The target is a hydrolase from Methylococcales.

Target sequence: MKNRFDLIIFDWDGTLMDSVDWIVHCIQQAAAECACDIPSAAAVKDIIGLSIDNATRQLFPGVDTETRQRLAEVYSKAFFSKQIGPADLFPGVTAMLERLRGDGFRLAVATGKKRAGLDQAIRGTGVADLFCTTRSSDQTASKPDPLMVAEILAELGIDKQRALLVGDSAHDMQMAANAGVAAAGVTCGAHSRETLQQYKPLLCLDYPTDLLELL

Starting minibinder sequence: GSPYNIEYYLYDQVKYIPDYKSMIEFFKDNGYLNDDDAEYLLNWFKENADDMTYDEIIERIYYIIVGW

Predicted starting complex, target first:
Amino acid sequence: MKNRFDLIIFDWDGTLMDSVDWIVHCIQQAAAECACDIPSAAAVKDIIGLSIDNATRQLFPGVDTETRQRLAEVYSKAFFSKQIGPADLFPGVTAMLERLRGDGFRLAVATGKKRAGLDQAIRGTGVADLFCTTRSSDQTASKPDPLMVAEILAELGIDKQRALLVGDSAHDMQMAANAGVAAAGVTCGAHSRETLQQYKPLLCLDYPTDLLELL
Amino acid sequence: GSPYNIEYYLYDQVKYIPDYKSMIEFFKDNGYLNDDDAEYLLNWFKENADDMTYDEIIERIYYIIVGW
């Protein structure tokens, strides 16, 4: 893998931030508060990585628009009720990002979060300055549309053959395929190794920190 | 790391704006709200704002802005 990549694009939730269980909890709490059927943890994990609008349409297909927007609001209140800090990253992530920068890689984020939500998380965890750029779901196309990746590549002037997308979901794997970039799956997040391997990624890792052994 | 709270930042942007319609317009113009979220908030406040404090109005807008 040495000298193959100049750019590493990371997903956030379930890839860098250890947030999948918290997301499941907050969605289930929101469903209960809104008197909706409570989705299973598996159903919630299926949609992690999508925009909140697409995720709620998929999880709650029979509810009206007002109720879906109320679900989103209640979810957001629960999720951001705790102060996000460095301990919310997977172990070793800060050191990994610092090491990759020191090795000459450029780093970016492509996330299903809204920009304001990413700003809260990425600055709260203390790693914002390590990234050259980010893309959020609001004002660009949602995963698996390749637009986030295409915009990052164009902004940084990096050839797609020199980029690696790292993510924990089928949505990331499909986005990488649609963009024509190499993909690495991580099993620490929302989707299983079996699910990720169906996309035939270049790598399927346990944690994003395993990249330090391979790049 | 340094404490960061985007809620305080967004509040500071609108603290002198006197009504929810003007707050929503400000956030839409600055890329924090899309048309659908702005319409949802406008319709909600049309029916509910008379019973809400200024702080409750801002808090509700914030949780739509920050999202997921």
């Amino acid at each position: 893998m040495k000298n193959r990549f100049d750019l590493i694009i990371f997903d956030w939730d379930g890839t860098l931030m250890d947030s999948v269980d918290w997301i499941v909890h907050c969605i289930q709490q929101a469903a209960a508060e809104c008197a909706c059927d409570i989705p299973s943890a598996a159903a919630v994990k299926d949609i992690i990585g999508l925009s909140i609008d697409n995720a709620t349409r998929q999880l709650f297909p029979g509810v009206d628009t007002e109720t879906r927007q109320r679900l989103a609001e209640v979810y957001s209140k629960a999720f951001f009720s705790k102060q996000i800090g460095p301990a919310d990253l997977f172990p070793g992530v800060t050191a990994m990002l610092e090491r990759l920068r020191g090795d000459g890689f450029r780093l970016a984020v492509a996330t299903g979060k809204k920009r304001a939500g990413l700003d809260q998380a990425i600055r709260g965890t203390g790693v914002a300055d390590l990234f050259c750029t980010t893309r959020s779901s609001d004002q660009t196309a949602s995963k698996p549309d390749p637009l986030m990746v295409a915009e990052i590549l164009a902004e940084l002037g990096i050839d797609k053959q020199r980029a690696l997308l790292v993510g924990d979901s089928a949505h990331d794997m499909q986005m990488a395929a649609n963009a024509g970039v190499a993909a690495a799956g991580v099993t620490c997040g929302a989707h299983s190794r079996e699910t990720l391997q169906q996309y035939k990624p270049l790598l399927c890792l346990d944690y994003p920190t395993d990249l330090l052994e391979l790049l | 790391g340094s404490p960061y709270n985007i809620e305080y930042y967004l509040y500071d942007q609108v603290k002198y704006i006197p009504d929810y319609k003007s707050m929503i317009e400000f956030f839409k113009d600055n890329g924090y709200l899309n048309d659908d979220d702005a319409e949802y908030l406008l319709n909600w406040f049309k029916e509910n704002a008379d019973d809400m404090t200024y702080d409750e109005i801002i808090e509700r807008i914030y949780y739509i802005i920050v999202g997921w």

All structures and effects described here come from computation, and none from experiment.

Problem. The starting binder is the first reference. Its N5 grazes target Q120, while Y63 rests against target S76 and K77 and hydrogen-bonds to S76 through its backbone. What does N5S+Y63K do?

Solution. The design ranks far lower, with no reliable placement on the target. Putting a positive charge in place of a ring near target K77 may be the cause, though the edits are not separated.

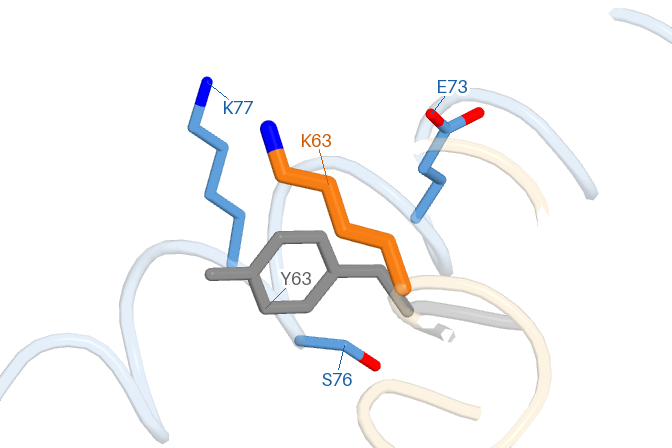
Y63K overlaid on the reference pose near target E73, S76 and K77, with the old side chain gray, the new orange and target residues blue. The close-ups each come from a single predicted structure, whose polar contacts are dashed; the text counts only contacts that most of the models share.

Problem. Binder Y40 lies against target E66 and Q69, and the backbone of I64 hydrogen-bonds to target K114. How does Y40F+I64R fare?

Solution. It ranks lower. The pose is too uncertain to read contacts from, so repulsion between the arginine and target K114 is only a guess.

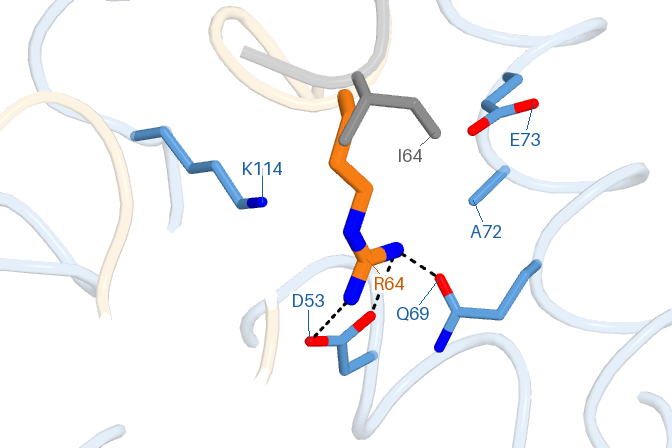
I64R with target Q69, E73 and K114.

Problem. Binder R60 forms a salt bridge with target E73, and V66 touches target F80 and A116. What follows from R60K+V66M?

Solution. The pair is predicted to stabilize the complex, and this design becomes the reference. Lysine keeps the salt bridge, methionine extends its packing to target Q120, and binder D37 gains a hydrogen bond to target Q69. The longer nonpolar side chain may cover this patch better.

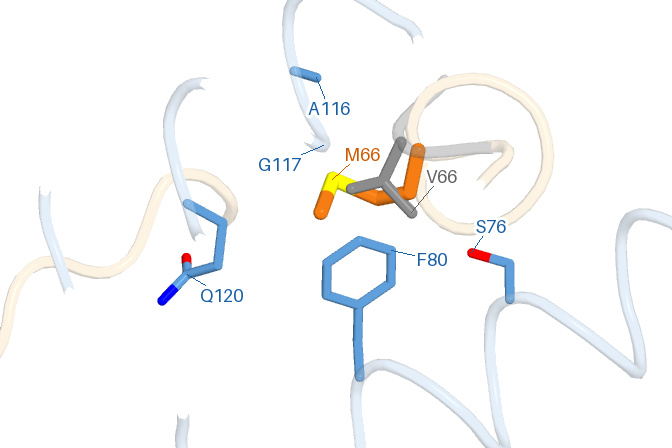
V66M beside target F80, A116 and Q120.

Problem. Binder Y32, in a loop, leans on target R115, while D36 only brushes target Q69. Where does Y32K+D36N rank?

Solution. Lower than the reference. N36 remains marginal, K32 hardly reaches target R115, and binder Y4 and I6 lose their backbone hydrogen bonds to target Q120. A ring probably suits the neighboring arginine better than another positive charge does.

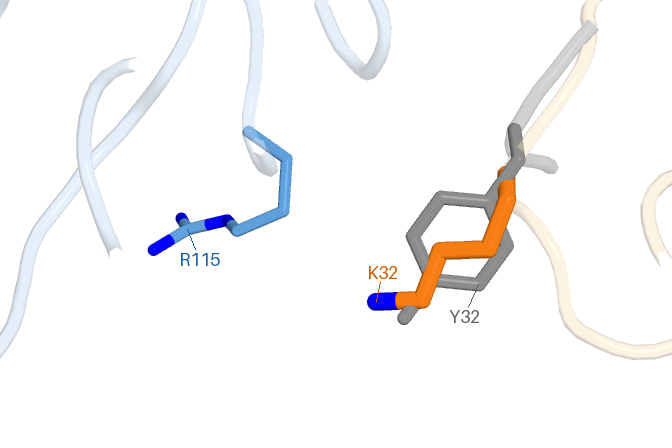
Y32K next to target R115.

Problem. Besides its packing, binder Y40 hydrogen-bonds to target E73 in the reference, and M66 meets target F80, A116 and Q120. What about Y40A+M66L?

Solution. The ranking is essentially unchanged, so the reference stays. A40 makes little contact, while L66 retains target F80 and A116 and adds a backbone hydrogen bond to G117. Either the tyrosine is dispensable or gains elsewhere offset its loss.

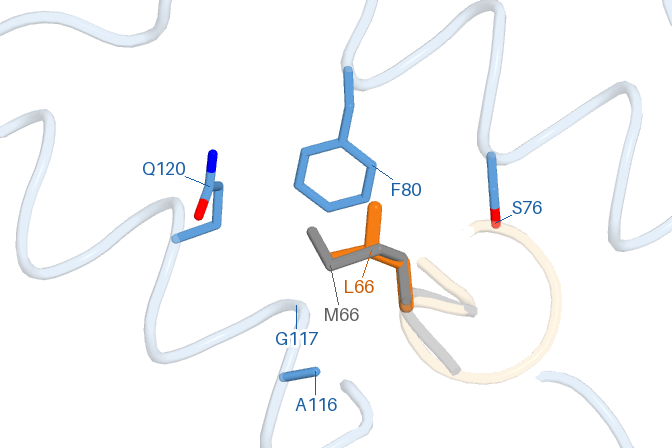
M66L among target F80, A116 and G117.

Problem. Y40D+Y63E makes two binder tyrosines acidic, the first lying on target E66 and Q69, the second on S76 and K77. What is the effect?

Solution. The edits are predicted to destabilize the complex. D40 has no lasting contact, and E63 sits close to target E73. Lost ring packing and repulsion between the acids are plausible costs.

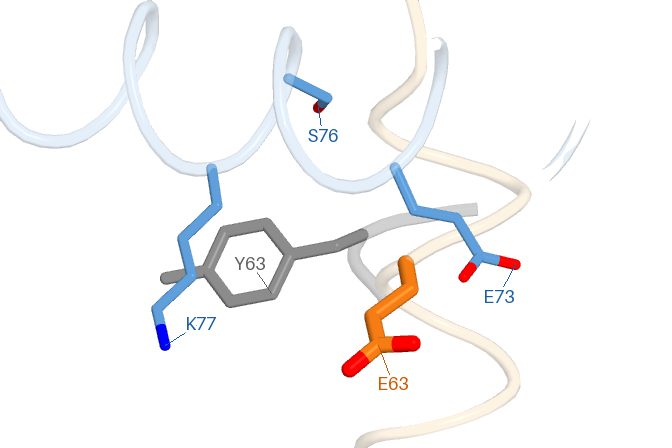
Y63E with target E73, S76 and K77.

Problem. Binder N30 hydrogen-bonds through its backbone to target R115, and D37 has a salt bridge to target K114 and a hydrogen bond to Q69. How does N30E+D37E compare?

Solution. It ranks far higher and takes over as the reference. The links to target R115 and K114 persist, the one to Q69 goes, and the backbones of binder Y32 and I65 now bond to K114. The longer acid at 37 may position that lysine better, but neither edit is tested alone.

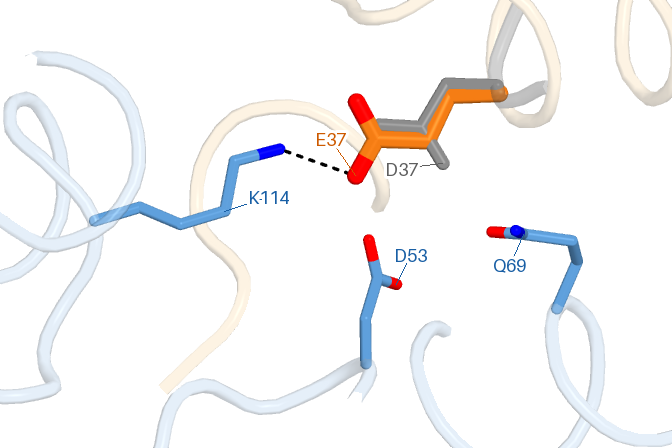
D37E near target D53, Q69 and K114.

Problem. Binder D36 skims target R57 and Q69, and I58, in the fourth helix, has no consistent target contact. What does D36E+I58F bring?

Solution. A higher rank, and both edits pass into the reference. E36 forms salt bridges with target R57 and R68, hydrogen-bonds to Q69 and touches T65. Its extra reach seems to outweigh the nearby negative charge of target D53. Binder F58 stays off the interface, although an indirect contribution is possible.

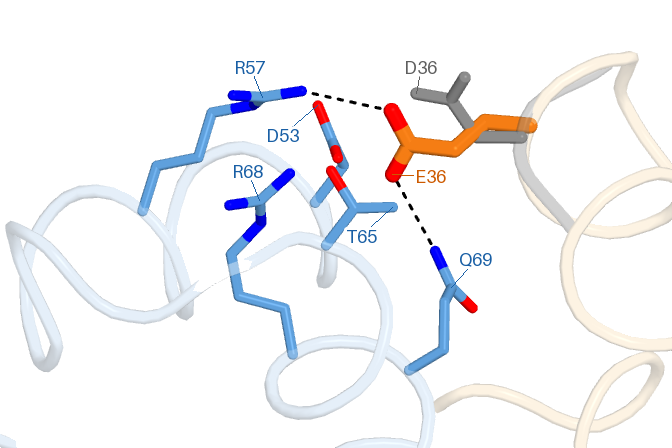
D36E with target D53, R57, R68 and Q69.

Problem. Binder I64 and I65 both offer backbone hydrogen bonds to target K114, and I64 also touches target E73. What happens with I64M+I65R?

Solution. Strong destabilization is predicted. M64 shifts to target Q69 and keeps its backbone bond, whereas R65 rests on target A116 and loses its own. Binder Y4 also lets go of target D119 and Q120. Added positive charge may disturb the arrangement around target K114.

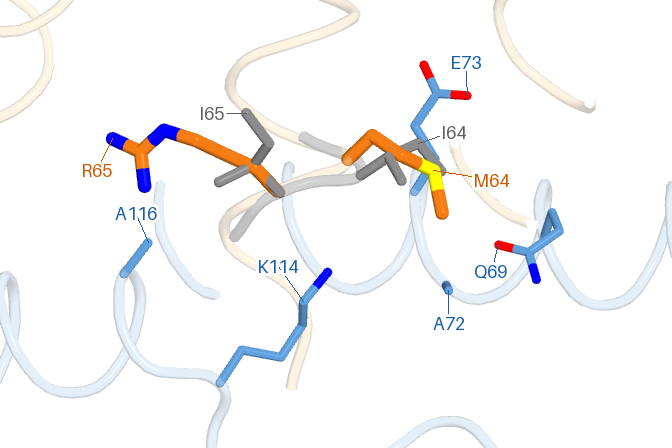
I64M+I65R beside target Q69, K114 and A116.

Problem. Binder E59 scarcely meets target K77, and G67, in the terminal loop, hydrogen-bonds through its backbone to target S76. Where does E59Q+G67T land?

Solution. It ranks far lower. Q59 has no steady partner, and T67 presses on target A72 without the bond to S76. This loop probably needs glycine's small size and backbone freedom.

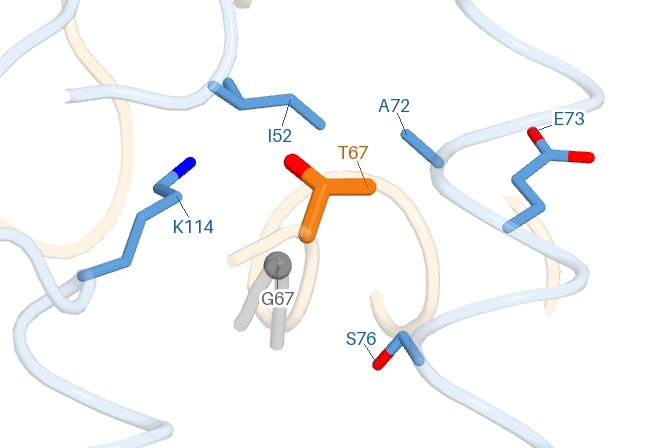
G67T near target A72 and S76.

Problem. Binder Y4 lies across target D119, Q120 and R123, hydrogen-bonding to D119, while E36 pairs with target R57 and R68. What does Y4D+E36F do?

Solution. This design ranks lower. D4 loses its hold, and F36 touches target T65 and Q69 but cannot form salt bridges. Either loss could account for the drop.

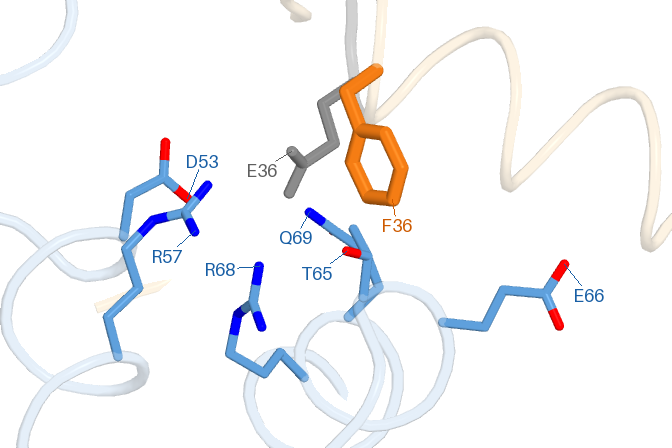
E36F with target R57, T65, R68 and Q69.

Problem. Binder Y32 rests on target R115 and A116, and both its backbone and the E37 side chain engage target K114. How does Y32D+E37Y perform?

Solution. It is predicted to destabilize the complex greatly. D32 gains a salt bridge to target R115 and Y37 a hydrogen bond to target D53, but these apparently cannot replace the ring packing and both links to K114.

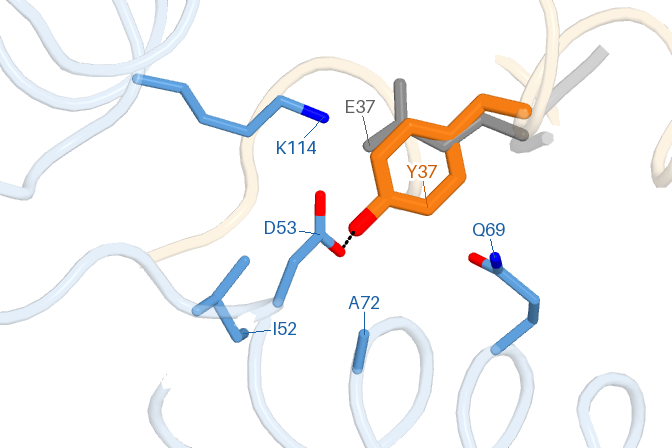
E37Y among target D53, Q69 and K114.

Problem. The backbone of binder E30 bonds to target R115. The binder's terminal W68 nestles among target I23, I27, I47, S51, I52, A55 and Y75, and hydrogen-bonds to the L50 backbone. What comes of E30K+W68Q?

Solution. The design ranks far lower. K30 disengages, and Q68 hydrogen-bonds to target D13 and Y75 but gives up most of the nonpolar contacts. Leaving that pocket underfilled is the likeliest cost.

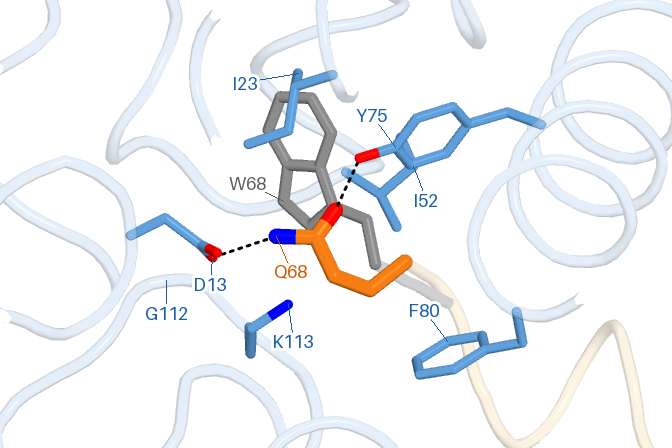
W68Q with target D13, I23, I52 and Y75.

Problem. Binder K60 pairs with target E73, and Y63 sits against target S76 and K77. What is expected of K60Y+Y63Q?

Solution. A large predicted destabilization. Y60 finds no stable contact, and Q63 keeps only target K77. The missing salt bridge and S76 contacts may both matter.

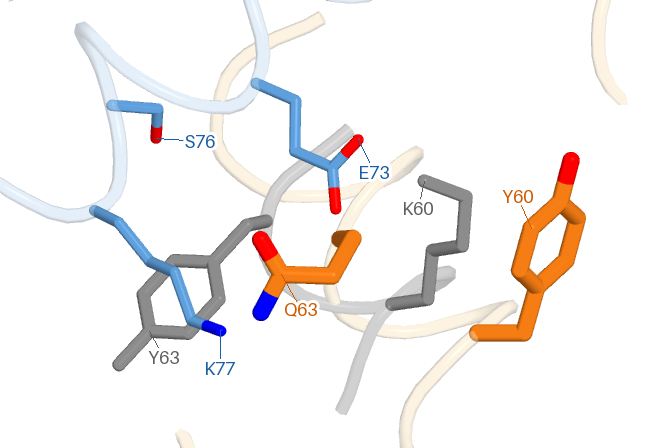
K60Y+Y63Q beside target E73, S76 and K77.

Problem. Binder I6, in the first helix, touches target A116, D119 and Q120, while E36 bridges target R57 and R68. How does I6L+E36Y rank?

Solution. It comes out lower. L6 keeps target A116 and Q120 but loses D119, and Y36 merely grazes target T65 and Q69. As with phenylalanine, removing the salt bridges probably contributes.

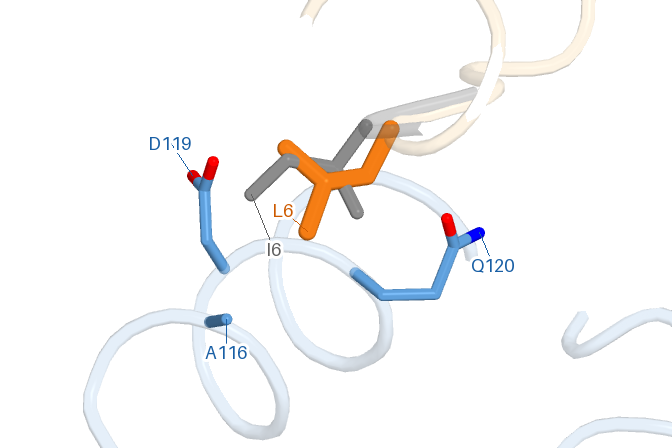
I6L near target A116, D119 and Q120.

The best design overall carries R60K+V66M, N30E+D37E and D36E+I58F. It ranks far higher than the start, and its interface is predicted with confidence.

Final sequence: GSPYNIEYYLYDQVKYIPDYKSMIEFFKDEGYLNDEEAEYLLNWFKENADDMTYDEIFEKIYYIIMGW

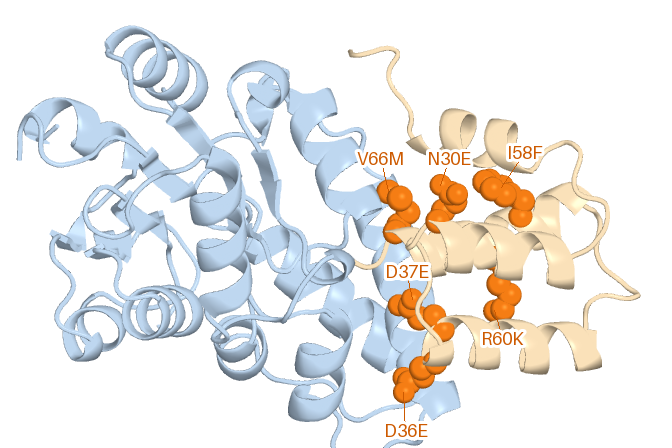
The whole final complex, with the target pale blue, the binder pale orange and side chains that differ from the start as orange spheres.

What does this target want from a binder? Since the edits come in pairs, the preferences at single positions are inferences. The predictions favor tryptophan at binder position 68 for the nonpolar pocket, glycine at 67, and methionine or perhaps leucine at 66 against target F80 and A116. They favor tyrosines at binder positions 4, 32 and 63 and isoleucines at 6, 64 and 65, while position 40 appears more tolerant.

They also favor matched charges with enough reach: binder E36 for target R57 and R68, binder E37 for target K114, and binder K60 for target E73. Binder E30 accompanies these, though it makes contact through its backbone. The changes to avoid are positive charges near target K114 and R115, an acid at binder position 63, aromatic rings in place of the salt-bridging residues, and a polar replacement for the terminal tryptophan.